# Shaping a nanobody against ribonuclease HI

Our target is ribonuclease HI from Sphingomonadaceae, an enzyme that cuts the RNA strand of RNA–DNA hybrids. The site spans a helical surface and the neighbouring strands.

Target sequence: MSSVPLKLFFDGGCRPNPGRIEIGVVVRGVTHILDDCGHGTNSDAEWLAAIHALRVARELGAVSVDLRGDSALVVGQARGTARCRSAELRAHRDAFQTLAATFETVKIRHVGRSHNLAGIALARLHPR

Starting nanobody: EVQLVESGGGLVQAGGSLRLSCVASGITAFKYGSAWYRQPPGNERDWVATIYFEVPVYADSVKGRFTVSRDNAKNTLYLQMNSLEPEDTATYYCWDRKSGIWGQGTLVTVSS

Backbone model:
């Protein structure tokens, strides 16, 4: 049985960088924010958000997933088109890929910041 | 006060096993990519294993021999080390991403 992939937006960041990590996932109009995921860089935060998006999808019973994020680097690393140059980045990627393998399909794509619902949700925590 | 305390290190012959524990107090720990590192004598600290929520990942040098896990009820991170080799000799440190804190380390010595 094929089904329509579950669309999830993910975003992560820290302010300052490095600093306290915040991540967000948006799926079916519902926002999932973790506003204190410890310490790291923007790359750590984006990866944790991608990993968390897969966990949310699994809790929702999805078998096919369409992930959208606004970090071209993390999307490229997850797709294998950009290198992970440190052990820490490879650890993030390996964790993502291990979890992704539990789904029938996982697609991950880049979207612009204005189209990333998770980034919009996170920005509301820090009014300008 | 937030603390991480490692235990379970010691002297073991090659081929042996040890289980390291890292107990956190003062914070709920080990949820967001917490890790084990090791520092061989006279060398820099090397990454060993990380656990992201329930997903473990390992350095190539320890895959198949080491298992990282956590017990949320005990606020504890574990490292099960099997088939130990002399090059595994190091001080082992736990690190918790939530707190950003390192433990004080536990020495593992593997004799040939």
């Amino acid at each position: 049985m094929s089904s329509v992939p579950l669309k999830l937006f993910f975003d992560g960041g820290c302010r300052p960088n490095p600093g306290r990590i915040e991540i967000g996932v948006v799926v079916r109009g519902v926002t999932h924010i973790l506003d204190d995921c410890g310490h790291g860089t923007n790359s750590d935060a984006e990866w944790l958000a991608a990993i968390h998006a897969l966990r949310v999808a699994r809790e929702l019973g999805a078998v096919s997933v369409d992930l959208r994020g606004d970090s071209a680097l993390v999307v490229g690393q997850a797709r294998g088109t950009a290198r992970c140059r440190s052990a820490e980045l490879r650890a993030h990627r390996d964790a993502f890929q291990t979890l992704a393998a539990t789904f029938e399909t996982v697609k991950i794509r880049h979207v612009g910041r204005s189209h990333n619902l998770a980034g919009i949700a996170l920005a509301r925590l820090h009014p300008r | 006060e937030v603390q991480l305390v490692e235990s379970g290190g010691g002297l073991v012959q090659a081929g042996g096993s040890l289980r390291l524990s890292c107990v956190a107090s003062g914070i709920t720990a080990f949820k967001y990519g917490s890790a084990w590192y090791r520092q061989p004598p006279g060398n820099e600290r090397d990454w060993v294993a990380t656990i992201y929520f329930e997903v473990p990942v390992y350095a190539d040098s320890v895959k198949g021999r080491f298992t990282v896990s956590r017990d949320n009820a005990k606020n504890t991170l574990y490292l099960q080390m099997n088939s130990l080799e002399p090059e595994d000799t190091a001080t082992y440190y736990c690190w918790d991403r939530k707190s950003g804190i390192w433990g004080q380390g536990t020495l593992v010595t593997v004799s040939s």

Every structure and binding effect here is computed, not measured. Residues are numbered sequentially along each chain, without an antibody scheme. Each round makes one or more swaps in the best nanobody so far, which we call the reference.

## Round 1: F53D

We begin in the binder's CDR2 loop, where F53 rests against target I51 and R55. Swapping it for aspartate is predicted to be neutral, so the reference stays. D53 only grazes R55, and binder E54 loses its salt bridge to that arginine. Apparently these contacts add little.

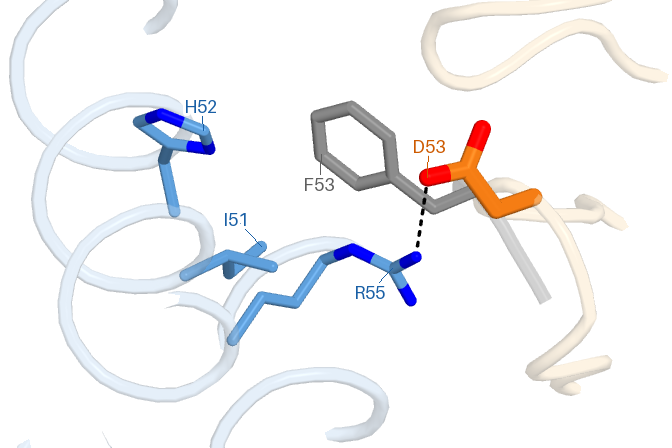
F53D beside target I51, H52 and R55, with the old side chain gray, the new one orange and target residues blue. The close-ups each come from a single predicted structure, whose polar contacts are dashed; the text follows the consensus of the predictions, so the two can differ.

## Round 2: Y52N

Next door, binder Y52 nestles among target L48, I51, A91, H92 and A95, hydrogen-bonding to the side chain and backbone of H92. With asparagine, predicted binding is far weaker. No reliable pose emerges, probably because a short amide cannot fill the ring's place between the helices.

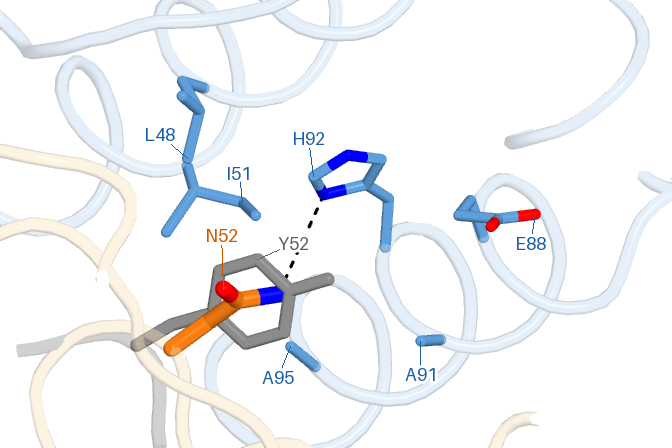
Y52N among target L48, I51, A91, H92 and A95.

## Round 3: Y32L+Y52Q+R97N

Now Y52 changes along with two other binder residues. Y32, in CDR1, touches target C37. R97, in CDR3, lies against target G38, hydrogen-bonds to the H39 backbone and pairs with D44. Computed binding goes down sharply. The nanobody has no dependable placement, and we cannot separate the three effects.

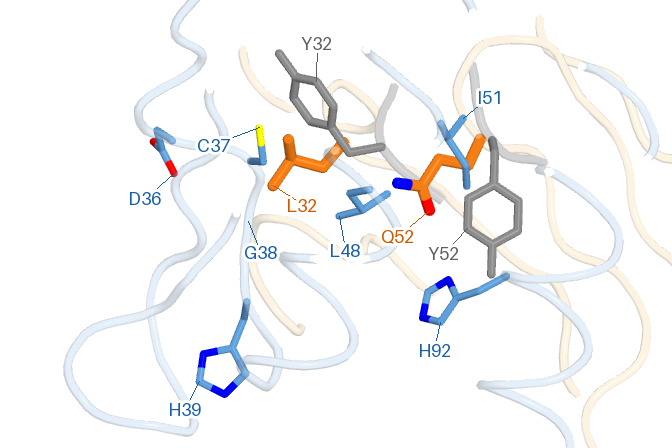
Y52Q and Y32L, overlaid on the reference's pose, near target C37, L48 and H92.

## Round 4: Y32H+R97Y+K98H

Here Y32 and R97 change together with CDR3's K98, which holds target D36 through a salt bridge and a hydrogen bond to its backbone. The combination is predicted to be strongly deleterious, and the pose becomes uncertain. Losing the arginine's grip is a plausible cause, though nothing isolates it.

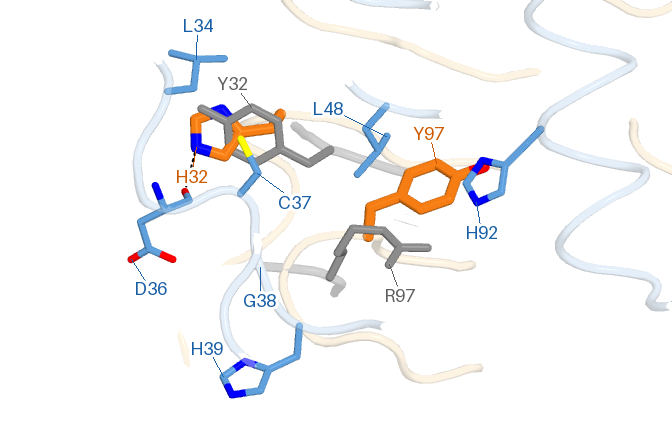
R97Y and Y32H near target C37, G38 and H39.

## Round 5: Y52G

What about glycine in place of Y52, the binder's partner for target H92? Predicted binding is much weaker, with no trustworthy pose. Taken with asparagine, this suggests that the tyrosine's bulk, its hydrogen bonds or both anchor the interface.

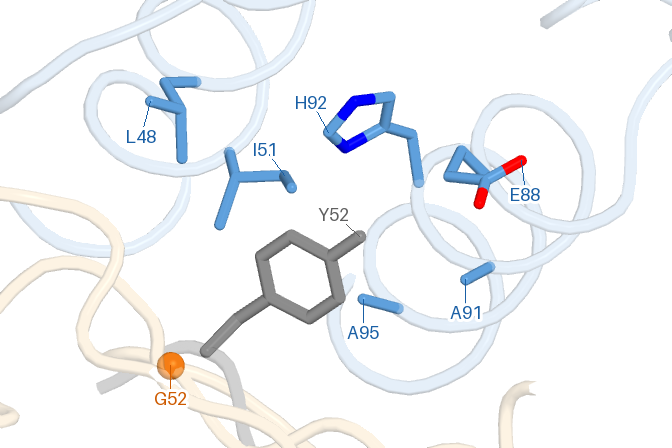
Y52G, overlaid on the reference's pose, among target L48, I51 and H92.

## Round 6: Y32A

Binder Y32, which leans on target C37, is trimmed to alanine. Computed binding is essentially unchanged, and the starting design remains our reference. Alanine still reaches C37, while binder K98 picks up target G38. The ring itself seems dispensable here.

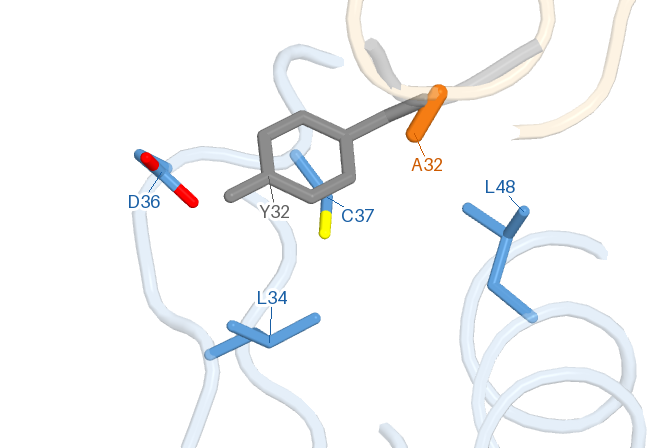
Y32A near target L34, D36, C37 and L48.

## Round 7: Y32F+F53L+E54G

These swaps alter the binder's rings against target C37, I51 and R55, and remove E54, which forms salt bridges with target R55 and R58. Together they are predicted to be highly deleterious. No convincing pose remains. Glycine might loosen CDR2, but any of the three could contribute.

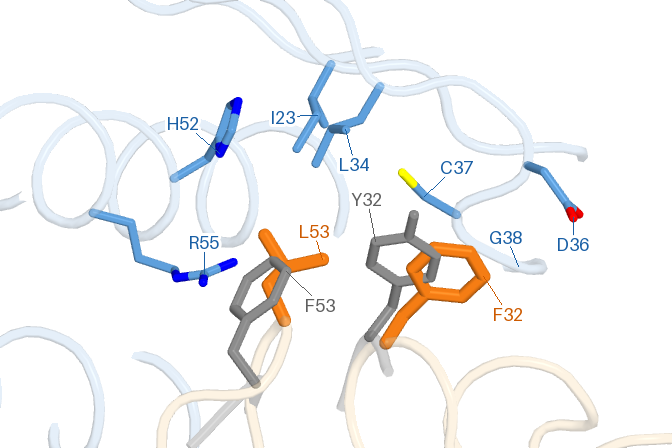
F53L and Y32F near target C37, H52 and R55.

## Round 8: K98D

Now we reverse the charge of binder K98, the salt-bridge partner of target D36. Computed binding goes up, and this becomes the reference. D98 gives up D36 and hydrogen-bonds through its backbone to target R20. An acid may suit that arginine's neighbourhood, although no new salt bridge appears.

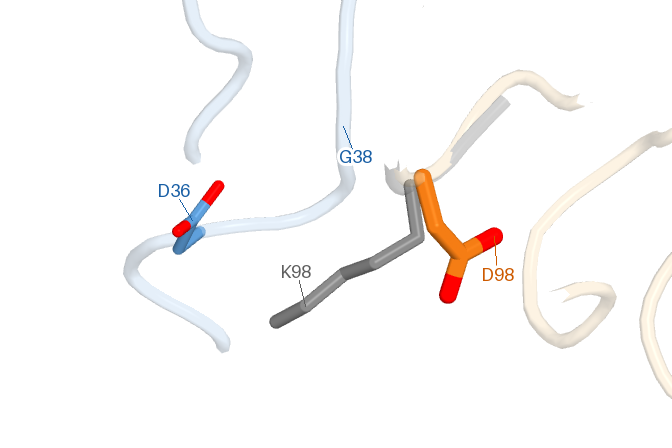
K98D beside target D36 and G38.

## Round 9: Y32I

With D98 in place, isoleucine replaces binder Y32 against target C37. Predicted binding is far weaker. Yet I32 keeps C37, and both it and binder R97 gain contact with target L48. The contacts do not explain the loss, so notice that more touching need not help.

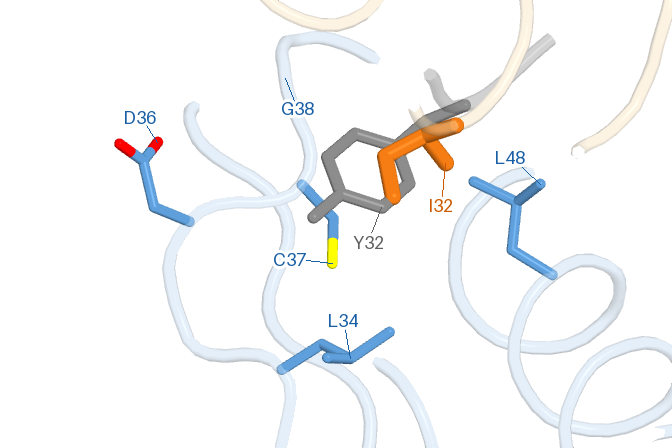
Y32I near target L34, C37 and L48.

## Round 10: S34A

Binder S34, in CDR1, has no lasting contact with the target. Alanine there is predicted to be deleterious. It has no such contact either, but binder F53 gains target H52, while R97 stops pressing on target D44 and D98 loses its bond to R20. Perhaps the serine hydroxyl helps position the loops.

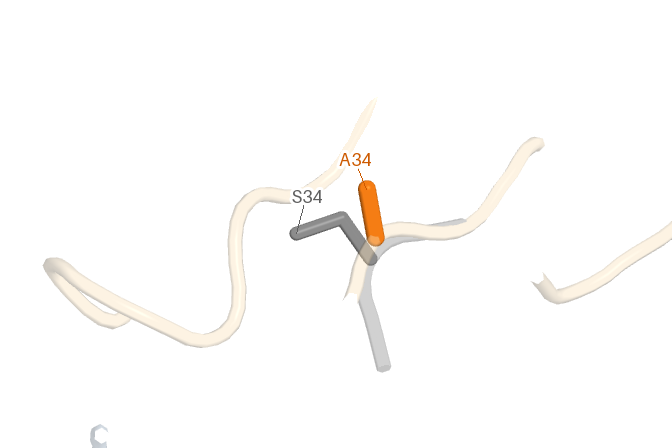
S34A, with no target residue near enough to draw.

## Round 11: K31R+E54D+V55I

Binder K31, in CDR1, makes no persistent contact. In CDR2, E54 currently pairs with target R55, and V55 sits on target A95, T98 and L99. This trio is predicted to be beneficial, and we carry all three forward.

R31 remains unengaged, D54 just brushes target R58, I55 covers the same patch as valine, and binder R97 gains target L48. The larger isoleucine may fill its mostly nonpolar patch better, but no single swap can take the credit.

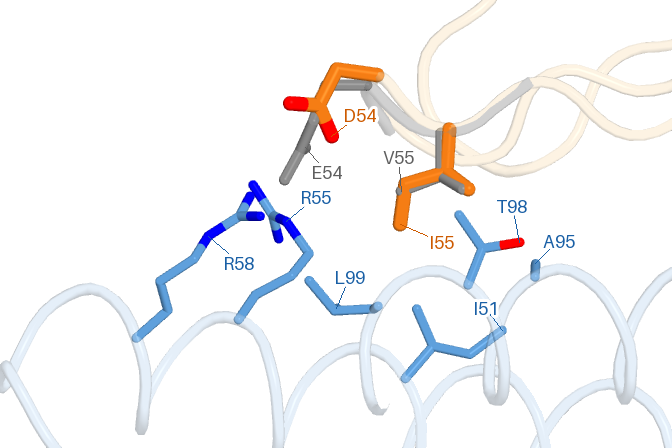
V55I and E54D near target R55, R58, A95, T98 and L99.

## Round 12: Y32L

Leucine now gets its own test at binder Y32, beside target C37. Computed binding drops steeply, although the C37 contact survives. Since alanine is tolerated in the starting design, branched aliphatic side chains may fit awkwardly here. The contacts themselves show no cause.

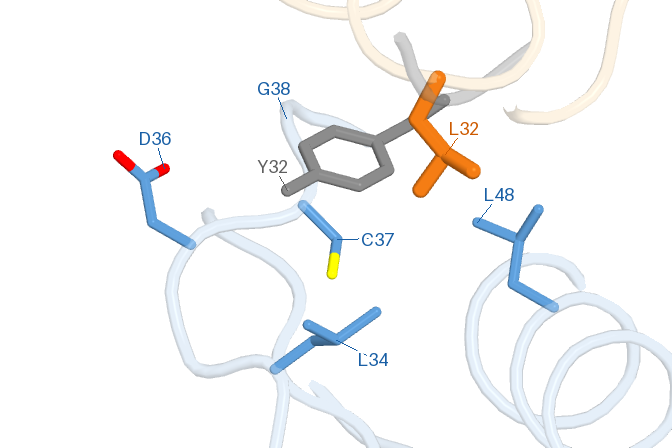
Y32L near target L34, C37 and L48.

## Round 13: Y32I+D54Y+G100A

Binder Y32 touches target C37, while D54 and CDR3's G100 only skim target R58 and H39, respectively. With all three swapped, predicted binding is much weaker. I32 keeps C37, Y54 finds no stable partner, A100 settles against H39, and binder D98 loses its bond to R20. Given round 9, isoleucine alone might suffice for the decline.

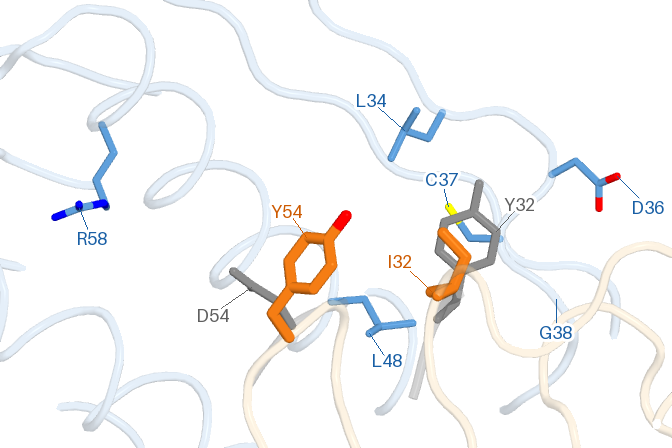
Y32I and D54Y near target C37, L48 and R58.

## Round 14: F53W

Binder F53, lying on target I51 and R55, becomes tryptophan. Predicted binding is stronger, and we have a new reference. W53 keeps both partners and adds target L48 and H52. Where phenylalanine seems to offer little over aspartate, the broader indole probably covers enough of the helix to matter.

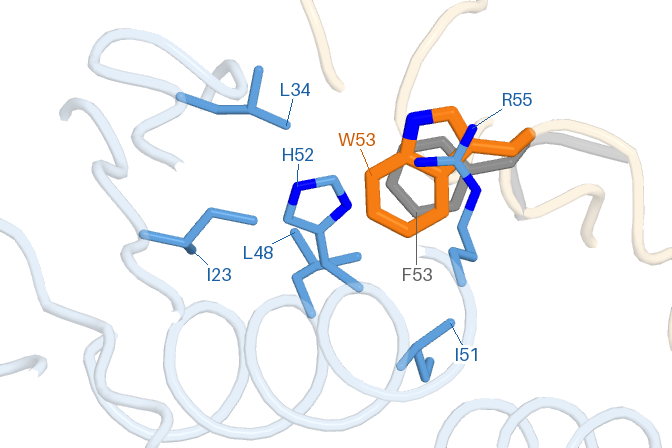
F53W against target L48, I51, H52 and R55.

## Round 15: G100E

Glutamate replaces binder G100, which hardly reaches target H39. Computed binding goes down. E100 lies against H39 and hydrogen-bonds to it, but binder R97 loses target L48 and D98 loses its bond to R20. The new bond likely comes at the expense of CDR3's overall fit.

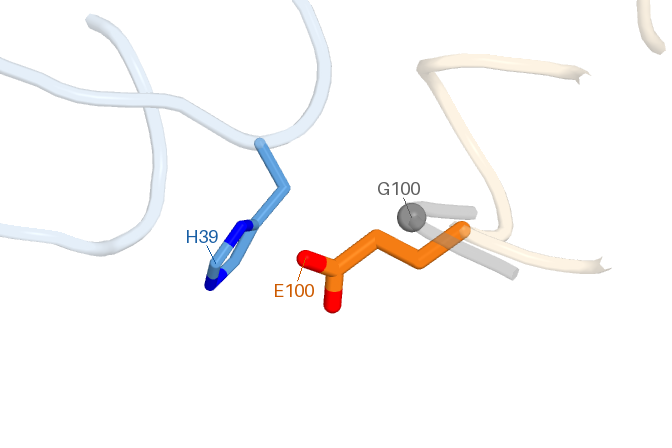
G100E beside target H39.

## Round 16: V57L

Binder V57, in CDR2, sits against target A91, D94 and A95. Lengthening it to leucine is predicted to be strongly deleterious. L57 keeps those neighbours, and binder Y32 gains a hydrogen bond to the target's D36 backbone. However, framework Y37 loses its hydrogen bond to target E88, framework W47 leaves A87, and R97 leaves G38. The extra length may nudge the whole nanobody aside.

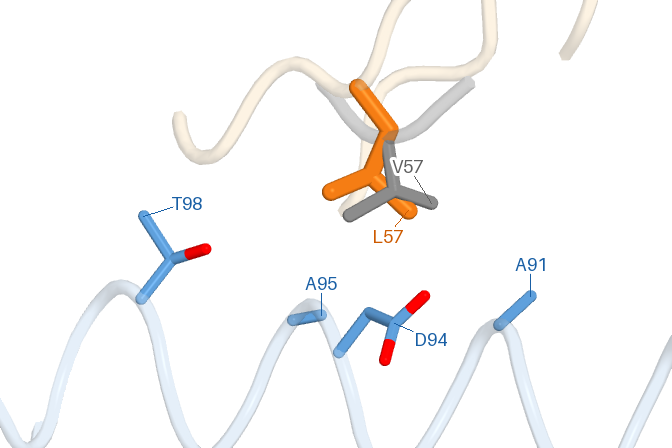
V57L against target A91, D94, A95 and T98.

## The design with K31R+F53W+E54D+V55I+K98D

The best design comes from round 14, and its predicted binding is far stronger than the starting nanobody's, with a confidently modelled interface.

Its sequence: EVQLVESGGGLVQAGGSLRLSCVASGITAFRYGSAWYRQPPGNERDWVATIYWDIPVYADSVKGRFTVSRDNAKNTLYLQMNSLEPEDTATYYCWDRDSGIWGQGTLVTVSS

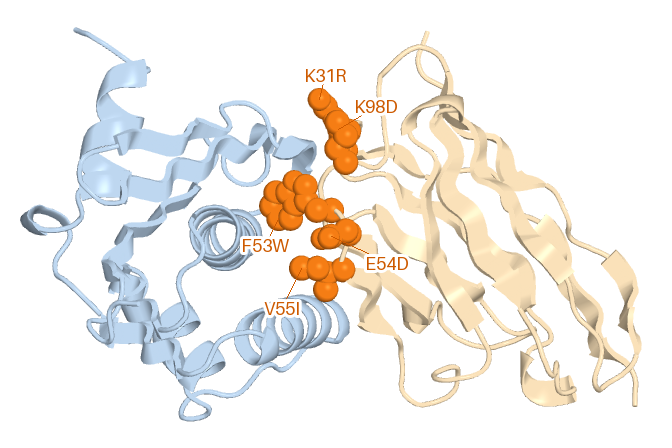
The whole final complex, with the target pale blue, the binder pale orange and side chains changed from the start as orange spheres.

## What this target wants

The predictions favor aromatic and nonpolar CDR2 side chains against the target's helices: tyrosine at binder position 52 reaching H92, tryptophan at 53 spread from L48 to R55, and compact valine at 57. They also favor I55, D54 and R31, though only as a set, with D54 finally pairing with target R58. In the framework, Y37 meets target E88 and W47 covers A87 and A91, although neither is tested.

In CDR3, the favored design keeps R97 on target H39 and D44, and prefers aspartate to lysine at 98, where the backbone bonds to target R20.

The predictions argue against shrinking binder Y52, lengthening V57, placing leucine or isoleucine at 32, removing the S34 hydroxyl, or putting glutamate at 100. Above all, they favor weighing each new contact against what it disturbs elsewhere.